# A Minibinder on the Strands and Loops of a META Domain

The binder in this study covered a patch of β-strands and adjoining loops on a META domain-containing protein from Wielerella bovis. The patch was chemically mixed, with aspartates and a histidine toward one side, an isoleucine on a central strand, and a largely nonpolar loop toward the other side. The 64-residue minibinder met it with two helices and an N-terminal loop.

Target sequence: MKFLPLLCAALLCACTTSIPNQQNTIVNQQNAPSLPLAGKWQLAAFTGFSTQQIQQAQAYMDLSKMPDAHANMGCNQLIFQAKIIDATQIQFDNIASTLMACDEEMKLEQTFSQASHQGAWTYSLQNNRLILRHEMGVEMQFTP

Starting binder sequence: QIHVPDSSPEEVREFAERLIAQARRRGDLEIAKNILERMYRYFKFLGGLEEQLEVLEEKLREAQ

Predicted structure:
Amino acid sequence: MKFLPLLCAALLCACTTSIPNQQNTIVNQQNAPSLPLAGKWQLAAFTGFSTQQIQQAQAYMDLSKMPDAHANMGCNQLIFQAKIIDATQIQFDNIASTLMACDEEMKLEQTFSQASHQGAWTYSLQNNRLILRHEMGVEMQFTP
Amino acid sequence: QIHVPDSSPEEVREFAERLIAQARRRGDLEIAKNILERMYRYFKFLGGLEEQLEVLEEKLREAQ
């Protein structure tokens, strides 16, 4: 009687062909260095602003066609270039606006524009939120 | 309570050109026209911005 575990070896062969270690490659189905930030994003939190101010602004940032981007944060229409610099940094260049004067409604866009002019933003996606953190301490959070 | 920013006709032209060019790339030309119309009504309400209004009229015709 051969106690050769060859029987087990034969079964292993069959299993390995269906194991898609190939599935290691399947794990790569998010393979493309995708544009994780693409989409229209609704502002949900902004350092220095109350929930009521943010809700009244109905603020959004549209990154669906990067680098071309636009936003409205309660007063002017903003147009700009949004560029992913690396795995953690995003840059907002050439910010221009419709040149209207508003009172309180301009404060969100002014803060965003000043921060973008004065330093770097980092981005992350957490819990279906886009989080932008500025190196000087300002944070913005968006939902889809 | 509304302030007019210091906007030259050249600044208005540059903005409108960038807006239209971006809108053509995005396929959003109707949105760009609406934005320019809002700027036009705002500047007309303020008064004294005739050169800026002429630029906006030209760009609105261009965006057809």

At the outset, the binder's first helix ran across target I79 toward the acidic D62 and D68. Its second helix lay against target Q77 and the loop from T98 to A101, which the binder's N-terminal loop also touched. All structures and effects on binding described here came from computation, not experiment. Each variant carried one substitution and was compared with the working design, the best binder up to that point.

## 1. Y42→F

Binder Y42, in the second helix, rested against target M100 and hydrogen-bonded to the backbone of A101. Its substitution by phenylalanine was predicted to diminish binding, and the starting design was kept. The variant could not be placed reliably on the target. Since phenylalanine lacks only the hydroxyl of tyrosine, loss of the backbone hydrogen bond was the likely cause.

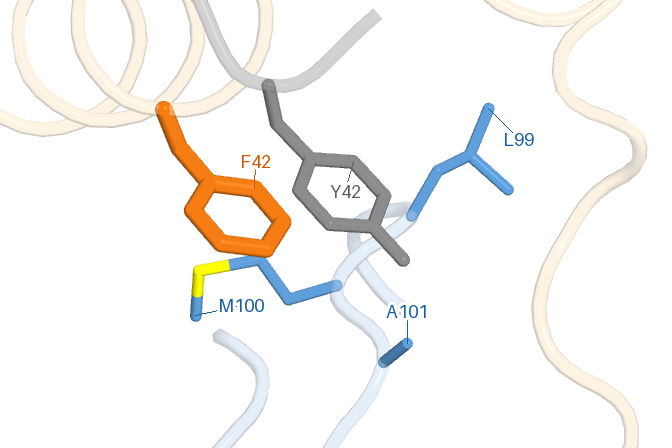
Y42→F beside target L99, M100 and A101, with the old side chain in gray, the new one in orange and target residues in blue. The close-ups each come from a single predicted structure, whose polar contacts are dashed; the text follows the consensus of the predictions, so the two can differ.

## 2. R25→S

In the first helix, binder R25 formed a salt bridge with target D68. The variant with serine here was expected to be a weaker binder and was set aside. No dependable bound structure emerged, but serine is short and neutral and could not have supplied the same charge pairing.

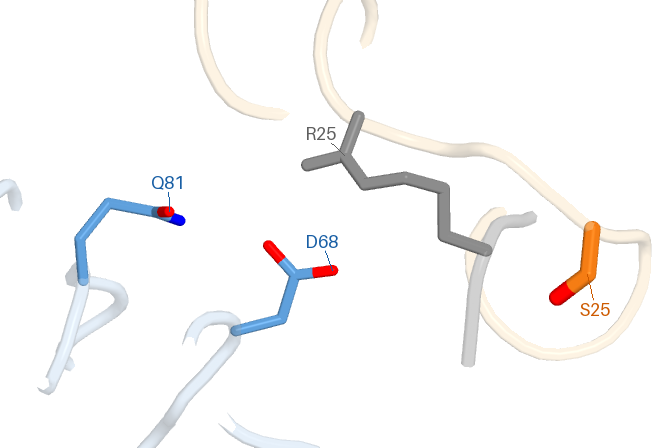
R25→S, shown with target D68 and Q81.

## 3. R26→K

Lysine replaced binder R26, a first-helix residue that formed a salt bridge with target D62, lay against K65 and D68, and hydrogen-bonded to H70 and the D68 backbone. The substitution was predicted to be damaging, so arginine stayed. The variant's binding geometry was uncertain. Lysine preserves the positive charge, which suggested that the flat guanidinium group, able to donate hydrogen bonds in several directions, mattered as well.

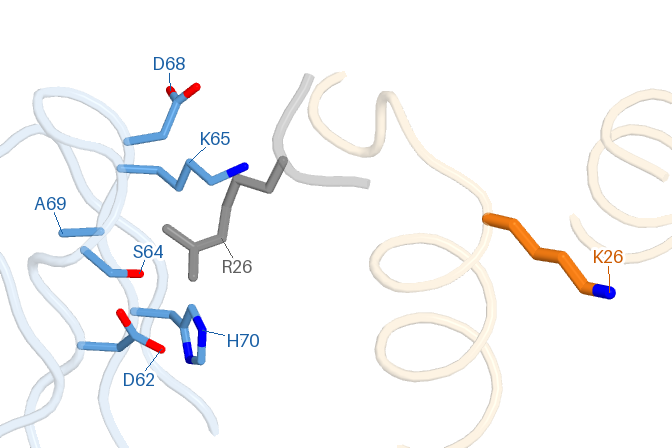
R26→K among target D62, K65, D68 and H70.

## 4. Q22→V

Binder Q22, a helical turn before R26, touched target D68 and hydrogen-bonded to the backbone of A69. Valine in its place was predicted to diminish binding and was not retained. Its contacts could not be established. Short and branched close to the backbone, valine may have been unable to reach the target strand.

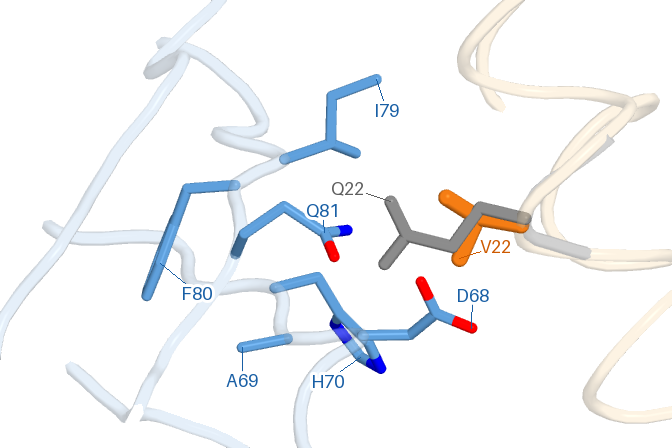
Q22→V facing target D68, A69, H70 and I79.

## 5. I2→G

Binder I2, in the N-terminal loop, leaned on target A101. Substitution by glycine was predicted to be advantageous, and this variant became the working design. G2 made no persistent contact with the target, and binder R26 no longer packed against target D68. These losses did not explain the gain, although a more flexible terminus may have let the helices settle differently.

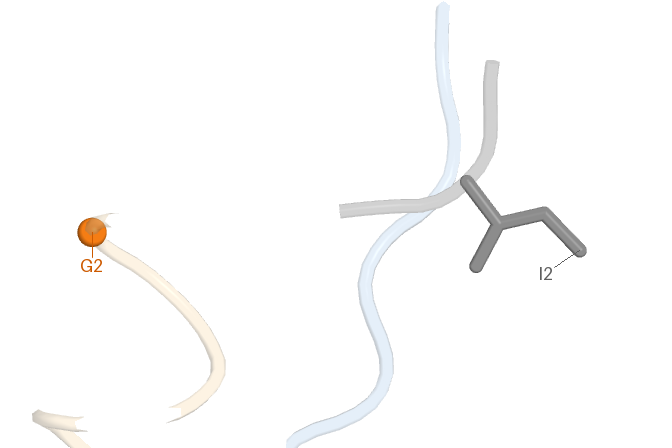
I2→G in the binder, with no target residue near enough to be drawn.

## 6. R26→Y

In the new working design, binder R26 lay against target K65. Exchanging it for tyrosine was predicted to be severely damaging, and the variant was dropped. No trustworthy arrangement of the complex was found. Together with the lysine result, this pointed to a preference for both the charge and the shape of arginine near the target's aspartates.

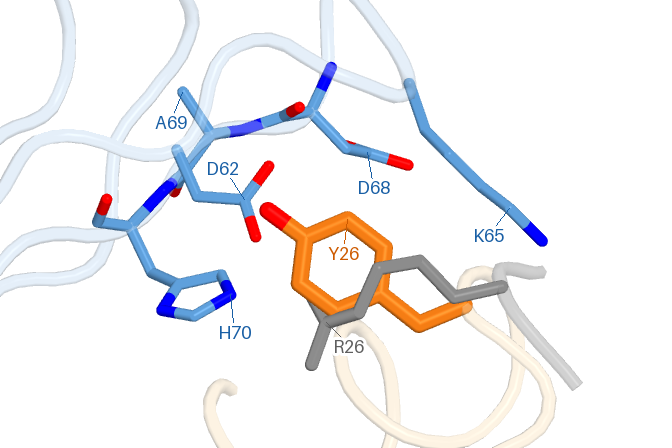
R26→Y, shown with target D62, K65, D68 and H70.

## 7. R38→M

From the second helix, binder R38 hydrogen-bonded to the backbone of target C75 and touched M100. The methionine variant was expected to be a much weaker binder, so R38 remained. Its position on the target was unresolved. Methionine can mimic the nonpolar stem of arginine but cannot donate a side-chain hydrogen bond, which may account for the loss.

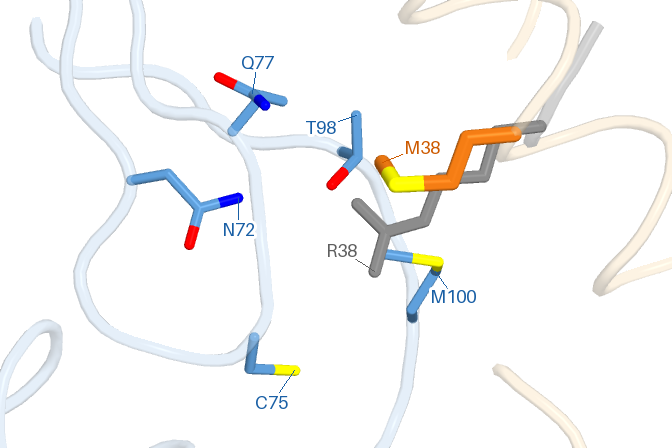
R38→M near target C75, Q77, T98 and M100.

## 8. R18→N

Asparagine was substituted for binder R18, which extended from the first helix to lie along target N94 and hydrogen-bond to its backbone. This was predicted to diminish binding sharply and was not carried forward. The modelled complex was too uncertain to interpret. Asparagine can form hydrogen bonds, but it was probably too short to span the same gap.

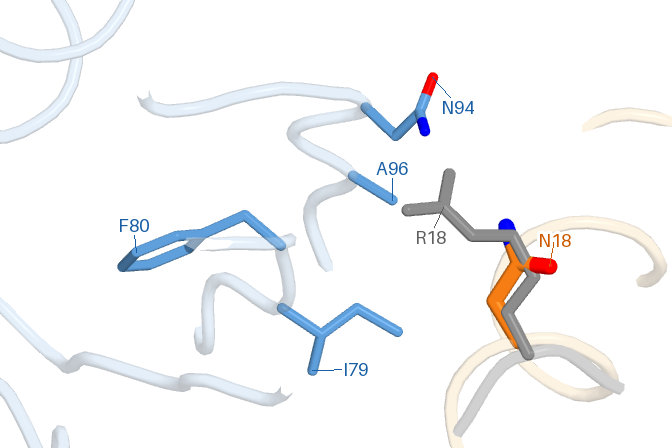
R18→N beside target I79, F80, N94 and A96.

## 9. R25→L

Binder R25, still paired with target D68, was changed to leucine. The substitution was predicted to be highly damaging, and the working design stood. No clear binding mode emerged. Small, polar serine and larger, nonpolar leucine had both fared poorly here, making the missing salt bridge the simplest shared explanation.

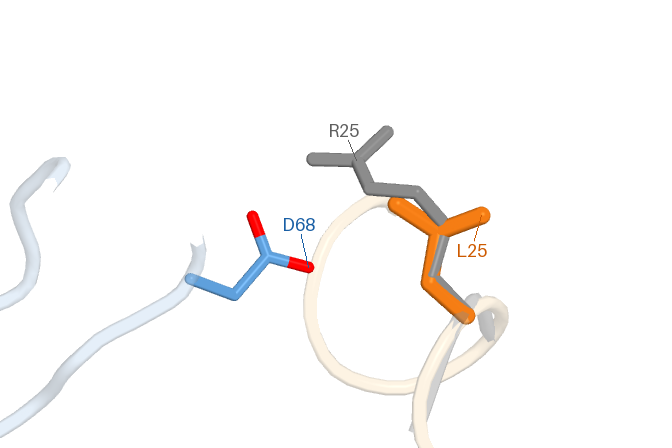
R25→L opposite target D68.

## 10. L19→M

Binder L19, in the first helix, made a hydrophobic contact with target I79. With methionine there, the design was expected to be a far weaker binder, and leucine was kept. There were no reliable contacts to explain so large an effect from so conservative a change. Possibly the branched leucine fitted against I79, or supported the binder's own fold, better than a flexible chain could.

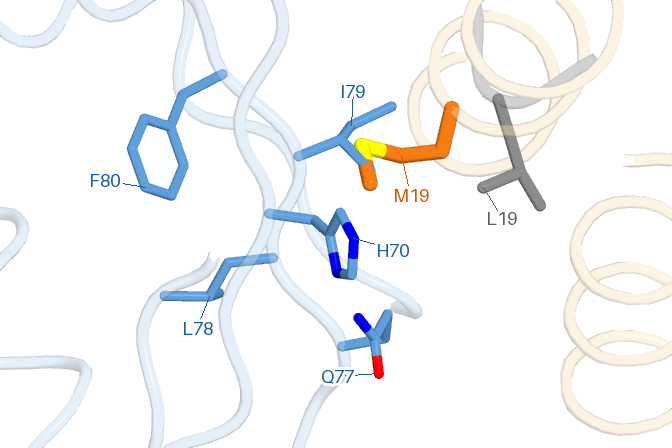
L19→M, shown with target H70, Q77 and I79.

## 11. Y42→V

Valine took the place of binder Y42, which still contacted target M100 and the A101 backbone. It was predicted to diminish binding greatly and was discarded. The variant had no well-defined bound position. Valine lacks both the hydroxyl and the ring, so it presumably gave up the hydrogen bond and much of the packing together.

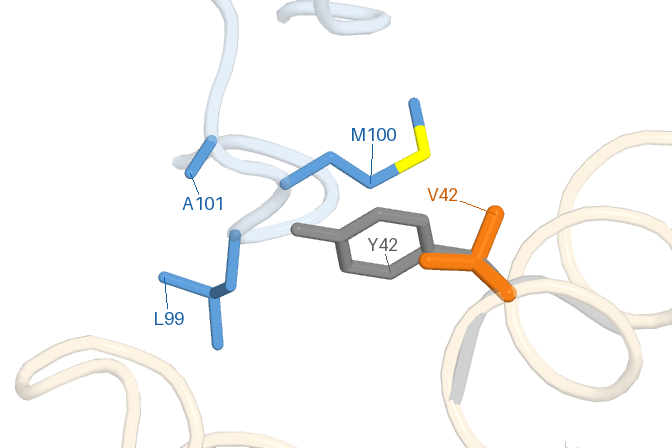
Y42→V beside target L99, M100 and A101.

## 12. I35→Y

Binder I35, in the second helix, sat against target Q77. Substitution by tyrosine was predicted to be strongly damaging, and isoleucine stayed. How the variant would sit on the target remained unclear. A long, rigid ring may have been hard to accommodate where a compact aliphatic side chain had been.

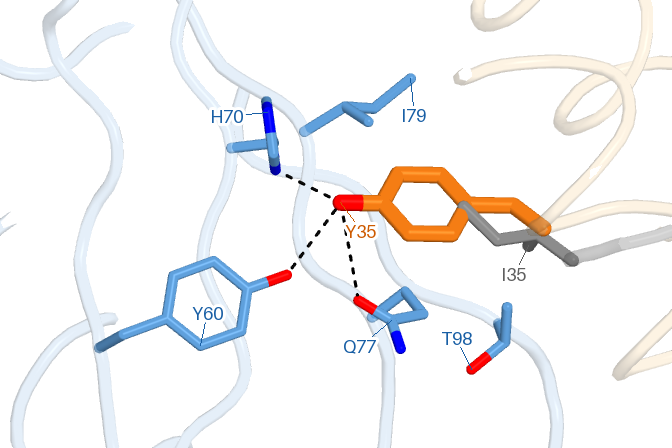
I35→Y among target H70, Q77, I79 and T98.

## 13. H3→M

Binder H3, in the N-terminal loop, only grazed target A101. The methionine variant was expected to be a weaker binder and was not adopted. It yielded no convincing complex, and the histidine's marginal contact offered little explanation for the result.

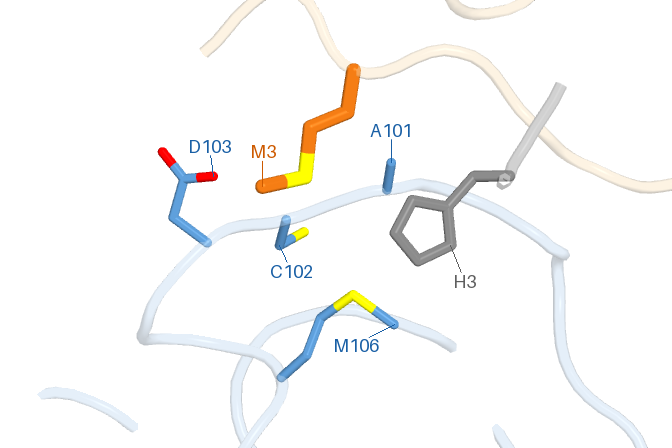
H3→M near target A101, C102, D103 and M106.

## 14. Q22→F

Phenylalanine replaced binder Q22, which at this stage touched target D68 and I79 and hydrogen-bonded to the A69 backbone. The substitution was predicted to boost binding greatly, and it joined G2 in the working design.

F22 packed against target D68, A69, H70 and I79, while binder R26 gained a hydrogen bond to the backbone of target D68. The broad ring apparently covered enough of the strand surface to outweigh the lost glutamine hydrogen bond. Because valine had been unfavorable here, reach and shape seemed to matter more than nonpolar character alone.

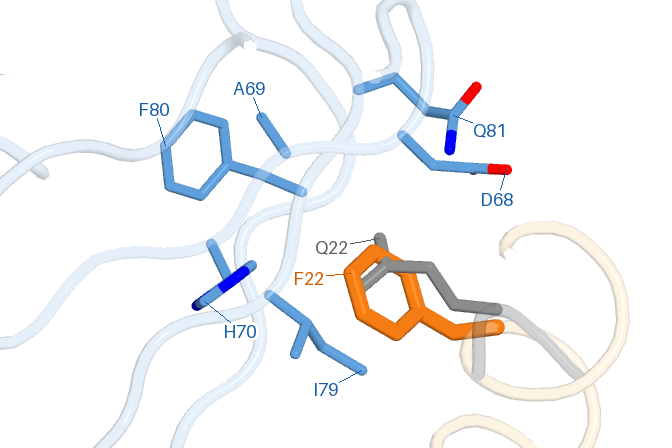
Q22→F facing target D68, A69, H70 and I79.

## 15. Y42→W

Binder Y42, with its ring on target M100 and its hydrogen bond to the A101 backbone, was changed to tryptophan. This was predicted to be damaging, so tyrosine was retained. W42 still lay against M100 but did not make the hydrogen bond. Phenylalanine, valine and tryptophan all lack the tyrosine hydroxyl, and their results together implied that this group helped secure the target loop.

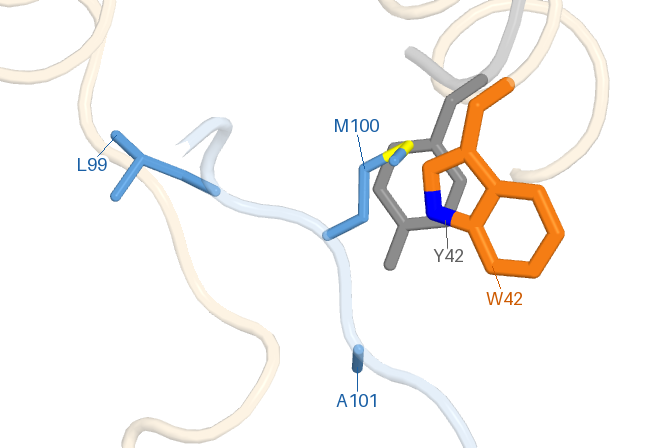
Y42→W beside target L99, M100 and A101.

## 16. I31→F

Binder I31, in the second helix, touched target H70. Phenylalanine at this position was predicted to be highly advantageous and entered the working design alongside G2 and F22.

F31 kept the contact with target H70 and extended to Q77. An aromatic face can pack well against the flat side-chain groups of histidine and glutamine, and it probably filled space that isoleucine had left open. Target H70 was now in contact with a phenylalanine from each of the two helices.

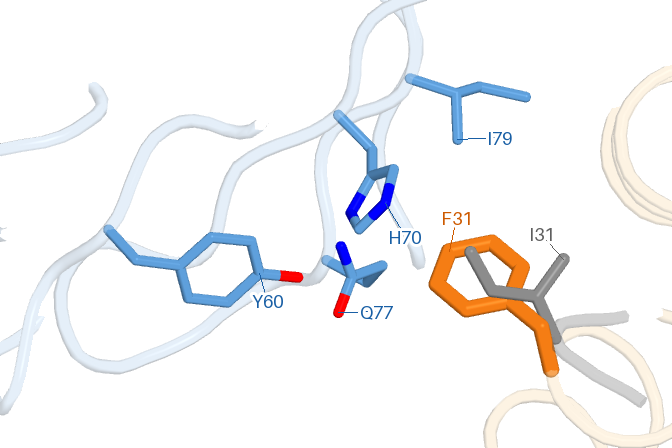
I31→F, shown with target Y60, H70, Q77 and I79.

## 17. I35→Y

Binder I35, still against target Q77, was again changed to tyrosine, this time with F22 and F31 present. The variant was expected to be a weaker binder and was not kept.

Y35 hydrogen-bonded to target Q77 and packed against Q77 and T98. Elsewhere, binder M39 gained a contact with target L99, while binder R18 lost one with target I79. The added contacts did not explain the outcome. The larger side chain may have shifted the helices from a better fit, consistent with the earlier result for tyrosine here.

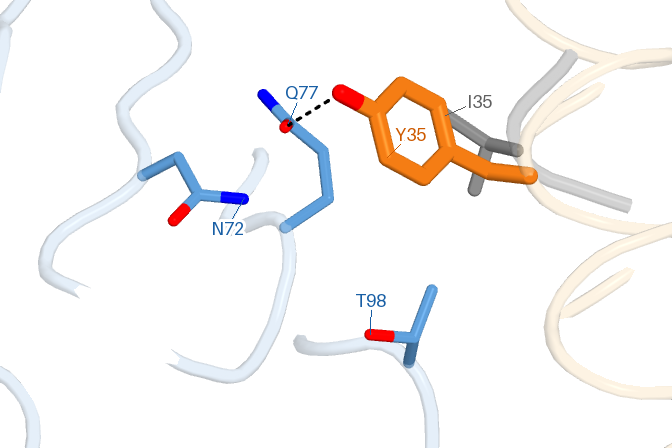
I35→Y near target N72, Q77 and T98.

## The resulting design

The best design was variant 16, which combined I2→G, Q22→F and I31→F. It was expected to be a much stronger binder than the starting design, and its interface was modelled with confidence.

Final binder sequence: QGHVPDSSPEEVREFAERLIAFARRRGDLEFAKNILERMYRYFKFLGGLEEQLEVLEEKLREAQ

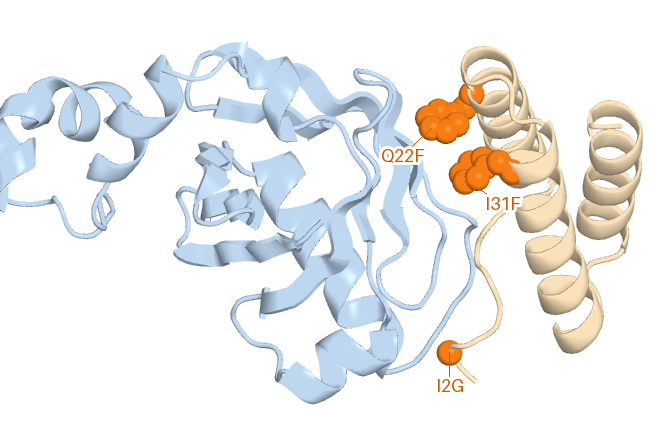
The final complex, with the target in pale blue, the binder in pale orange and the side chains that differ from the start as orange spheres.

## What the target favored

The predictions favored a nonpolar center over the target's strands. Binder F15, L19 and F22 gathered around target I79, with F15 also covering A96 to T98, while binder F31 bridged target H70 and Q77. The large predicted gains came from phenylalanine at positions 22 and 31, whereas positions 19 and 35 did better with their original leucine and isoleucine. Binder S7 and M39 touched target L99 and T98, respectively, but like F15 they were never varied.

Around that center, the predictions favored long side chains with specific polar partners. Binder R25 and R26 paired with target D68 and D62, and binder R18 reached the backbone of target N94. Binder R38 and Y42 both lay against target M100, with the tyrosine also bonded to the A101 backbone. Binder position 2 did better as glycine, without any lasting target contact.

By these predictions, the changes to avoid were replacing the interface arginines, even with lysine at position 26, removing the hydroxyl at 42, shortening position 22 to valine, enlarging 35 to tyrosine, and placing methionine at 3 or 19. Added aromatic bulk was predicted to help only beside target H70, where a phenylalanine ring could lie against the strand surface.